An antibody Fv against a mycothiol acetyltransferase

A protein surface that mixes charged groups with aromatic rings poses a double problem. A binder must cover the nonpolar patches while repaying any charge it strips of water. The mycothiol acetyltransferase from Grimontia offers such a surface, assembled from helices, strands and loops. Every structure and every effect on binding described here is a computed prediction rather than a measurement.

Target sequence: MVIRQATPSDIDEIFGIYKQIAQTHFDNAPNAFNPPSQEDKRFLLSKIQDDAWWFAVADLKGQIVGYTMARLDKNETVPFLTNALICRLNTIVVDQSIQTKGIGRALIDACKKWAEENGAVEVRLEVMSFNQNAVGFYEHIGFEKLSHTMCLSL

Starting Fv: VH: EVQLQQSGPGLVKPSQTLSLTCAISGDSISTFGSSWNWIRQSPSRGLEWLGRTYKKMEWNNDYAVSVKSRITINPDTSKNQFSLQLNSVTPEDTAVYYCARLRALYIDRFGRKISEVWGQGTMVTVSS VL: QAVVTQPASVSGSPGQSITISCTGTSSDIGEYNYVSWYQQHPGKAPKLIIYEDSKRPSGISYRFSGSKSGNTASLTISGLQAEDEANYYCSSRAFGRSFGGGTKVTVL

Structure prediction before any mutation:
């Protein structure tokens, strides 16, 4: 299995995996997430081609079995925050039909290496509370809870 | 404080190869979010983007369709510079050639920010 | 090849506002492609003054503003000053970078 840079030619396989996860999020939180759409495909393609985004795929013998995308963020405009460079891991997705283990860890390890090589001091992500399997996975890898986003329905 | 310094001959004969070099100071050619571009400008066609090279996980090249069959842009990491080669030139390739760095980075809470640094330009005349 | 069209020249008096248009097809400009604007004084390299339709790089005066509606992008220079006399180019990022033919701004 090879972790490699995504290219525009990967978009159909990436979107196929995206639809699995997008449907799950919509089914669990329809007030927060839209069902998957062709606009999402254009969004993903734009990130594959965006100079500021790091977009990688897990390639298992020519088949894309997962992907991740991340960016580097720096605070320069809010004086009470540090100027540290951080990696924001936006997305990590593994094809649900694939039984091979360790794909998610391989994607995170590649993101961590890339982030360290570019001077980031930490990797941050957001995960929805309903996704307890993902929370457990990230905590097992060594992520710690940093903050809480809370909502009050009106 | 990023600076780009261009070098190369200002006169090239038709059918030969135009070769230019852009030396980088104040940044690494391998920096994530930076791309290394060649642009030319002539009175008849104005500004014309030719192509770029950049590194994410691997080195990548993008070339303008109009020159894709004739152009090569190469990074040189050991010298921290990048080159333009344009084959089979004609008088219509006469222009001022610029190298440029485009850098894209997210600044927290304000989104994607772009900066550009341009080289000084090199006048290249294609004439017998 | 992508083609974006600008007027050849625009003039205004000091203190006035002027607007330069940049028009293309939906594949050249439209909602899917960011527009940038460049200022070029004689003998100098182009300088980026607007990116992503309306954003200013650090150090660019608030007198420069960009907008996009449909297939037309616009650069507005308010409070026109003598140093604004230059050539102005729009560019689209559709399938590589495509530049307009430039607009000469004259300050009367």

Numbering is sequential along each chain. Binder residues carry the prefix VH or VL, and all others belong to the target. Each step is compared with the working design, the best one so far.

The first step is VH A104S, in CDR-H3, where the alanine grazes Asp51 and Ala52. With this mutation, the predicted association seems to deteriorate. Serine makes the same faint contacts, so its hydroxyl may lose water without finding a partner. Alanine stays.

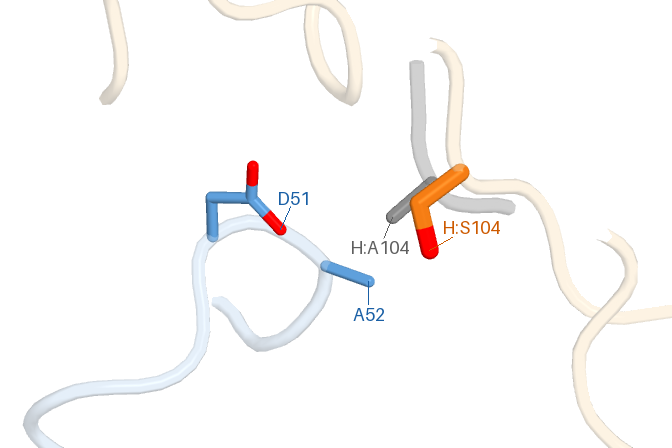
VH A104S beside target Asp51 and Ala52, with the old side chain gray, the new one orange and target residues blue. Only one of the repeated predictions is pictured each time, with dashes for its possible hydrogen bonds; only those that persist from model to model count as bonds in the text.

The next step pairs VH E58G, at a CDR-H2 glutamate that brushes Gln5, with VH A104K at that same alanine. Applied to the working design, the pair is predicted to disfavor binding strongly. No reliable binding geometry emerges. Lysine may be too bulky, or glycine may loosen its loop, but the effects cannot be separated. Both are dropped.

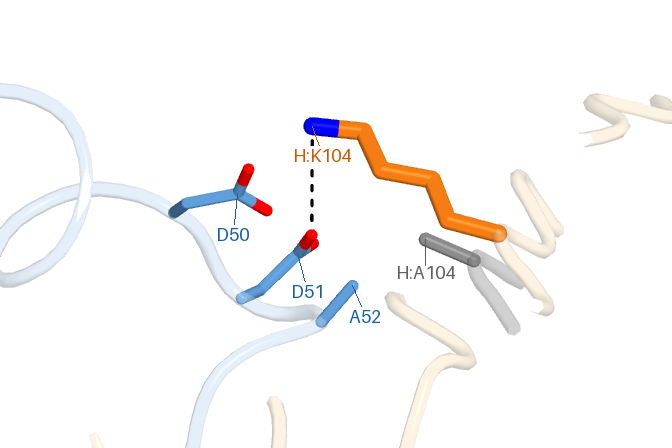
VH A104K with target Asp50, Asp51 and Ala52.

VH R52G and VH Y106V come together. The CDR-H2 arginine forms a salt bridge with Asp51. The CDR-H3 tyrosine lies against Ala52, Trp53, Arg71 and Asp73, hydrogen-bonds to Trp53, and pairs its backbone with that of Lys74. The modelled interaction suffers greatly. The complex cannot be placed with confidence, plausibly because a charge pair and a broad aromatic contact vanish at once. Neither mutation is kept.

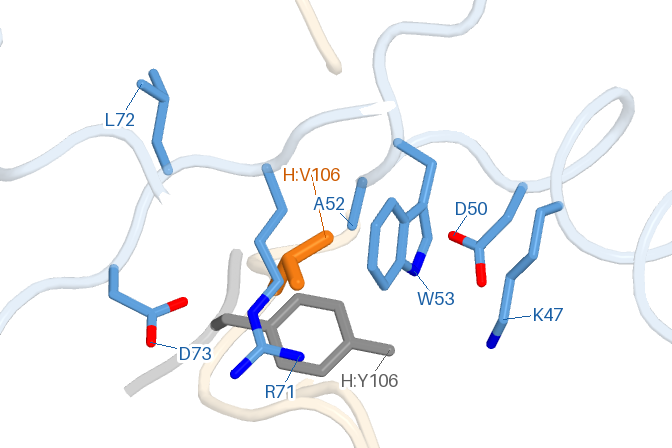
VH Y106V laid onto the earlier design's pose, among target Lys47, Asp50, Ala52, Trp53, Arg71, Leu72 and Asp73.

VH E58V revisits the glutamate at the edge of Gln5, this time alone. Once it is in the sequence, affinity is expected to be higher. Valine touches Gln5 just as lightly, so contacts do not explain the gain, though a branched side chain might steady the loop. It enters the working design.

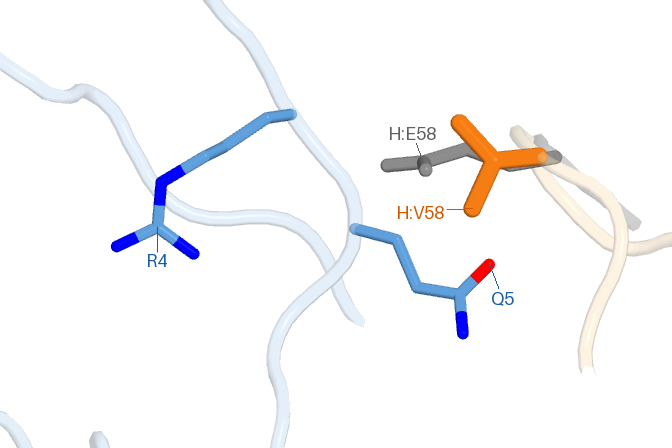
VH E58V near target Arg4 and Gln5.

VH G111T replaces a CDR-H3 glycine that has no lasting contact with the target. The computed association seems to improve. Threonine makes no contact either, but VH Ala104 now rests on Ala52, while VH Ile107 gains a backbone hydrogen bond with Glu76 and packs against Thr77. Restricting the backbone probably helps the loop present these residues. The mutation is carried forward.

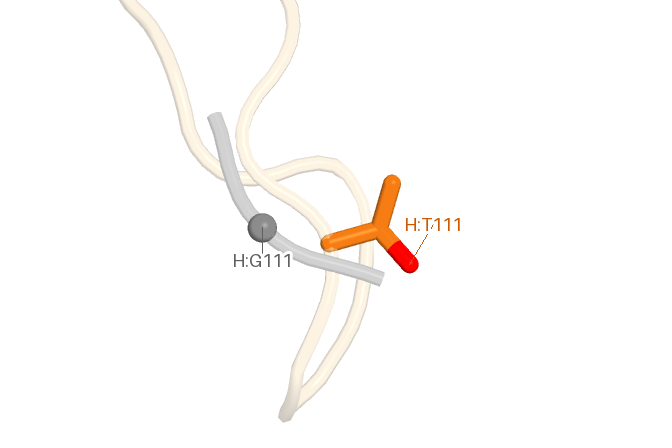
VH G111T, with no target residue near enough to be drawn.

VH M57S alters a CDR-H2 methionine that spreads across Ile3, Arg4, Gln5 and Trp54, with a hydrogen bond from its backbone to Gln5. The mutation is predicted to disfavor binding heavily. Serine offers only a hydrogen bond to Trp54, apparently a poor return for so much nonpolar cover. Methionine stays.

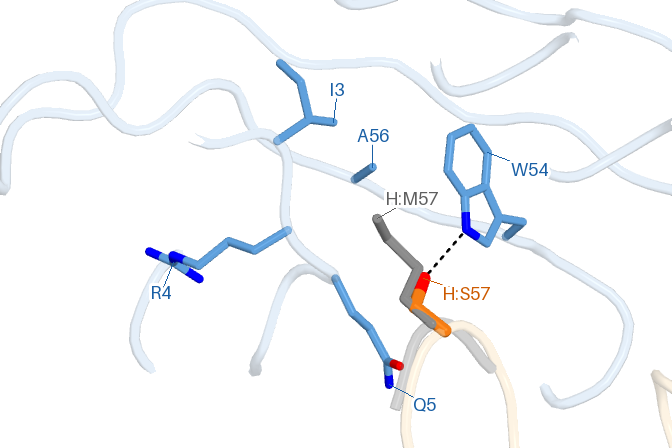
VH M57S among target Ile3, Arg4, Gln5, Trp54 and Ala56.

VH F32P changes a CDR-H1 phenylalanine seated among Ala52, Trp53, Trp54, Leu72 and Trp114. The predicted interaction suffers severely. No dependable pose is found. Proline presumably cannot fill this tryptophan-rich patch and may also distort the loop, so it is discarded.

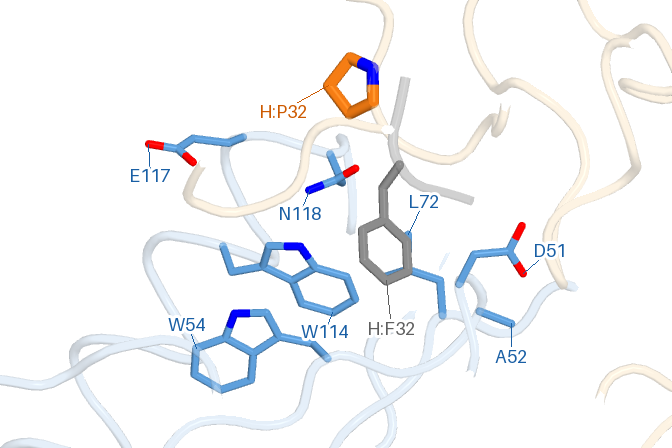
VH F32P with target Asp51, Ala52, Trp54, Leu72, Trp114 and Asn118.

One step combines VH G33E, at a CDR-H1 glycine skimming Asp51, with VL Y32R, at a CDR-L1 tyrosine skimming Glu39 and Arg42. With both in the sequence, affinity is expected to be lower. The arginine forms a salt bridge with Glu39, while the glutamate finds no steady partner. VH Phe32 leaves Trp53 and Trp54 for Asn118, and a hydrogen bond from VH Lys56 shifts from the backbone of Asp50 to that of Asp51. The lost aromatic packing may outweigh the new bridge, though neither mutation can be singled out. Both are dropped.

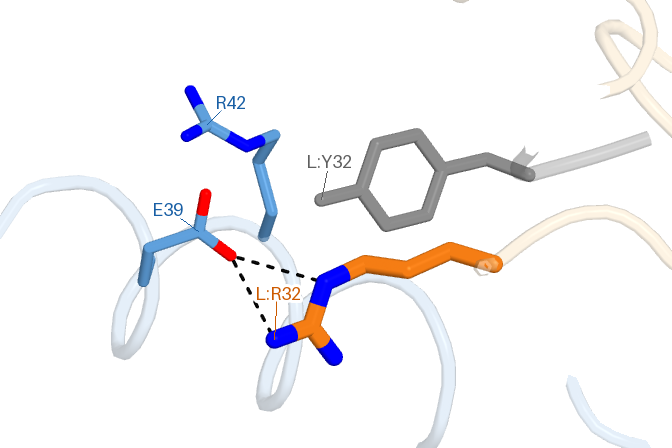
VL Y32R beside target Glu39 and Arg42.

VH R52D, at the arginine paired with Asp51, arrives with VH F110Q, at a CDR-H3 phenylalanine that grazes Arg71. The modelled association seems to deteriorate sharply. Neither new residue holds a contact. VH Ala104 and VH Tyr106 gain some packing, but VH Phe32 loses Ala52, VH Lys56 loses its packing on Asp51, and VH Leu105 loses Leu72. Repulsion from Asp51 is a plausible cause, although the glutamine may contribute. The working design stands.

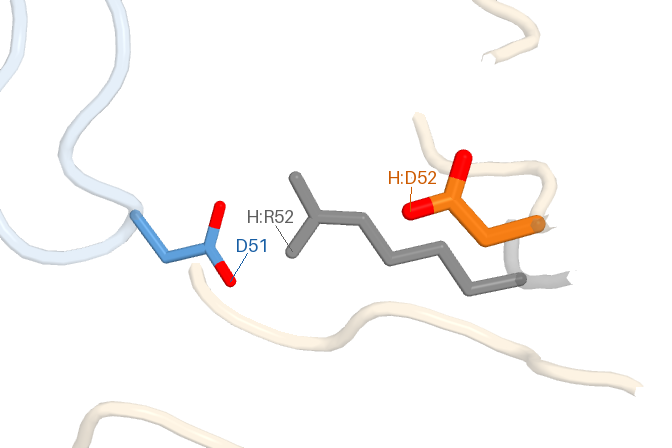
VH R52D with target Asp51.

VH F32L puts an aliphatic side chain in place of the ring that touches Ala52, Leu72 and the three tryptophans. It is predicted to disfavor binding strongly. Leucine retains only Leu72, and new contacts from VH Ser35 to Asp51 and from VL Tyr32 to Glu39 do not compensate. Taken with proline, this suggests that the patch needs a large, flat ring, and that hydrophobicity alone falls short. Phenylalanine stays.

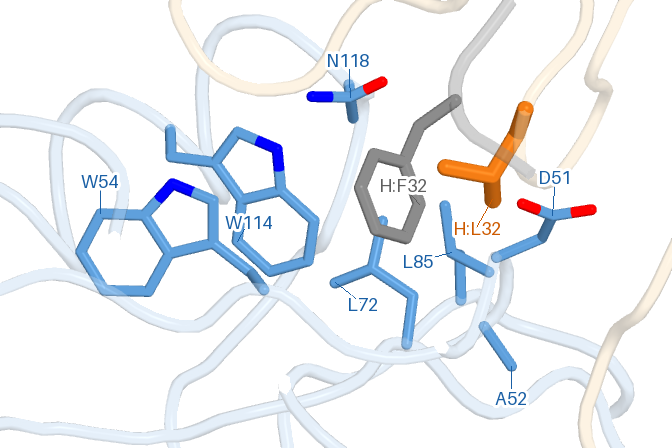
VH F32L with target Asp51, Ala52, Trp54, Leu72, Trp114 and Asn118.

VH M57I returns to the methionine covering Ile3, Arg4, Gln5 and Trp54. The computed interaction suffers, though less than with serine. Isoleucine packs against three of these residues but loses Ile3 and the backbone hydrogen bond to Gln5. Nonpolar bulk seems to do part of the job, and methionine's unbranched reach the rest. Methionine is retained.

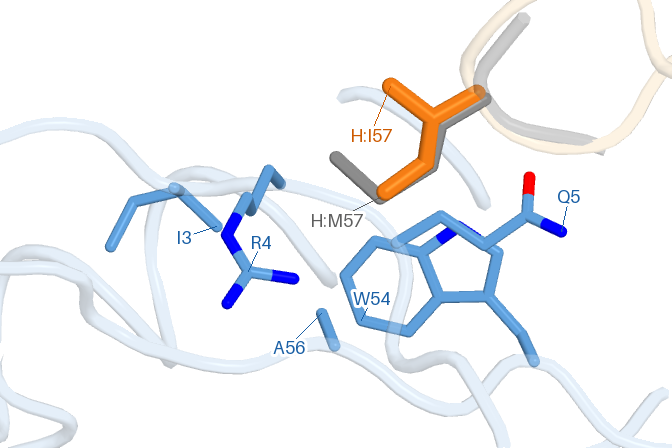
VH M57I among target Ile3, Arg4, Gln5, Trp54 and Ala56.

VH L105E, at a CDR-H3 leucine resting on Leu72, is coupled with VL R93F, at a CDR-L3 arginine without steady target contact. With both in place, affinity is expected to be higher. The contacts do not account for this. The glutamate sits near the like charge of Glu76, the phenylalanine stays off the target, VH Ala104 loses Ala52, and VH Asp108 loses a backbone hydrogen bond to Arg71. Both join the working design, and neither can be credited alone.

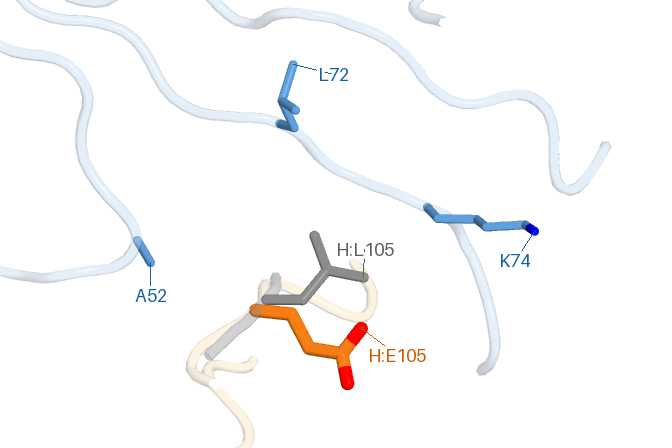
VH L105E near target Ala52, Leu72 and Lys74.

VH L102I changes a CDR-H3 leucine in glancing contact with Asp51. The predicted association seems to hold. Isoleucine lets that contact lapse, which suggests it matters little. With no clear gain, leucine stays.

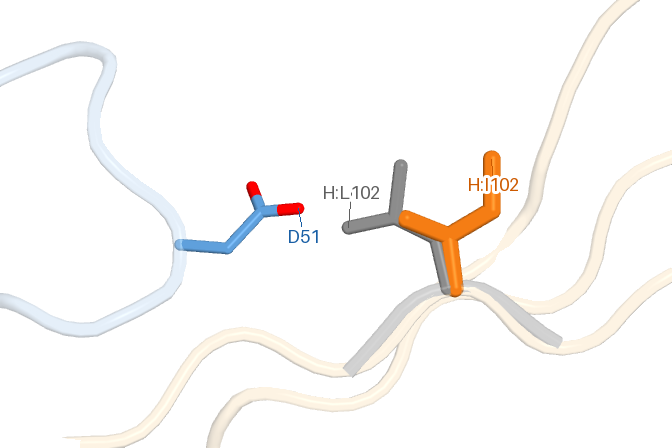
VH L102I near target Asp51.

VH S35G removes a CDR-H1 side chain that also just reaches Asp51. It is computed to be about neutral for binding. Glycine makes no contact, and VH Ala104 regains Ala52. The serine appears dispensable, but the working design keeps it.

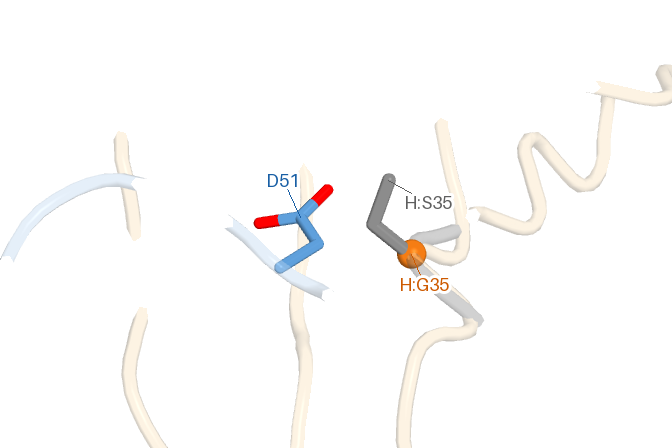
VH S35G near target Asp51.

VH R52Q changes, on its own, the arginine bridged to Asp51. The modelled interaction suffers. Glutamine makes no steady contact, and the salt bridge between VH Lys113 and Glu76 also disappears. A polar but neutral group seems unable to replace the positive charge, consistent with the steps containing glycine and aspartate here. Arginine stays.

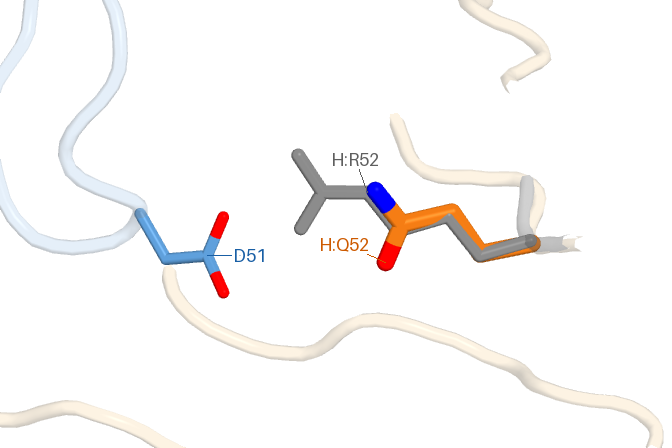
VH R52Q with target Asp51.

The best design overall carries VH E58V, VH L105E, VH G111T and VL R93F. It is predicted to bind far better than the starting Fv, with a confidently modelled interface.

Final Fv: VH: EVQLQQSGPGLVKPSQTLSLTCAISGDSISTFGSSWNWIRQSPSRGLEWLGRTYKKMVWNNDYAVSVKSRITINPDTSKNQFSLQLNSVTPEDTAVYYCARLRAEYIDRFTRKISEVWGQGTMVTVSS VL: QAVVTQPASVSGSPGQSITISCTGTSSDIGEYNYVSWYQQHPGKAPKLIIYEDSKRPSGISYRFSGSKSGNTASLTISGLQAEDEANYYCSSFAFGRSFGGGTKVTVL

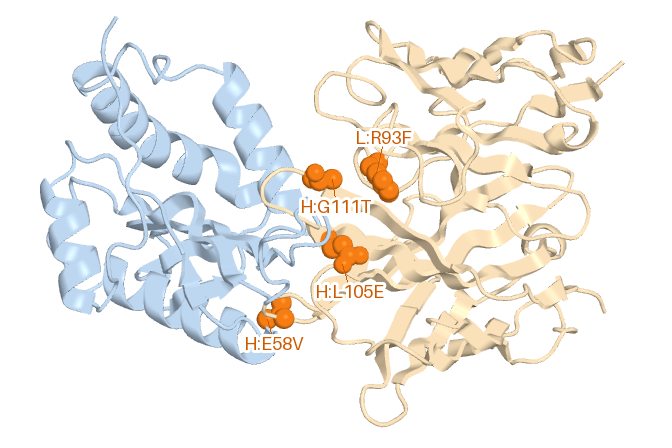
The whole final complex, with the target pale blue, the binder pale orange and side chains that differ from the start as orange spheres.

For this target, the predictions favor an aromatic ring at VH 32 against Trp53, Trp54 and Trp114, a long, unbranched nonpolar chain at VH 57 across Ile3 to Gln5, and a positive charge at VH 52 for Asp51. VH Tyr106 also makes extensive contacts, although it is never mutated alone. Around these, the final model has VH Lys56 hydrogen-bonded to the target backbone, and salt bridges from VH Arg109 to Glu126, VH Arg112 to Asp50 and VH Lys113 to Glu76.

The predictions argue against smaller side chains at VH 32 and VH 57, loss of the charge at VH 52, and polar replacements for VH Ala104. They favor keeping the central contacts intact and seeking gains at the margins, as with valine at VH 58 and threonine at VH 111, which may help by shaping the loops.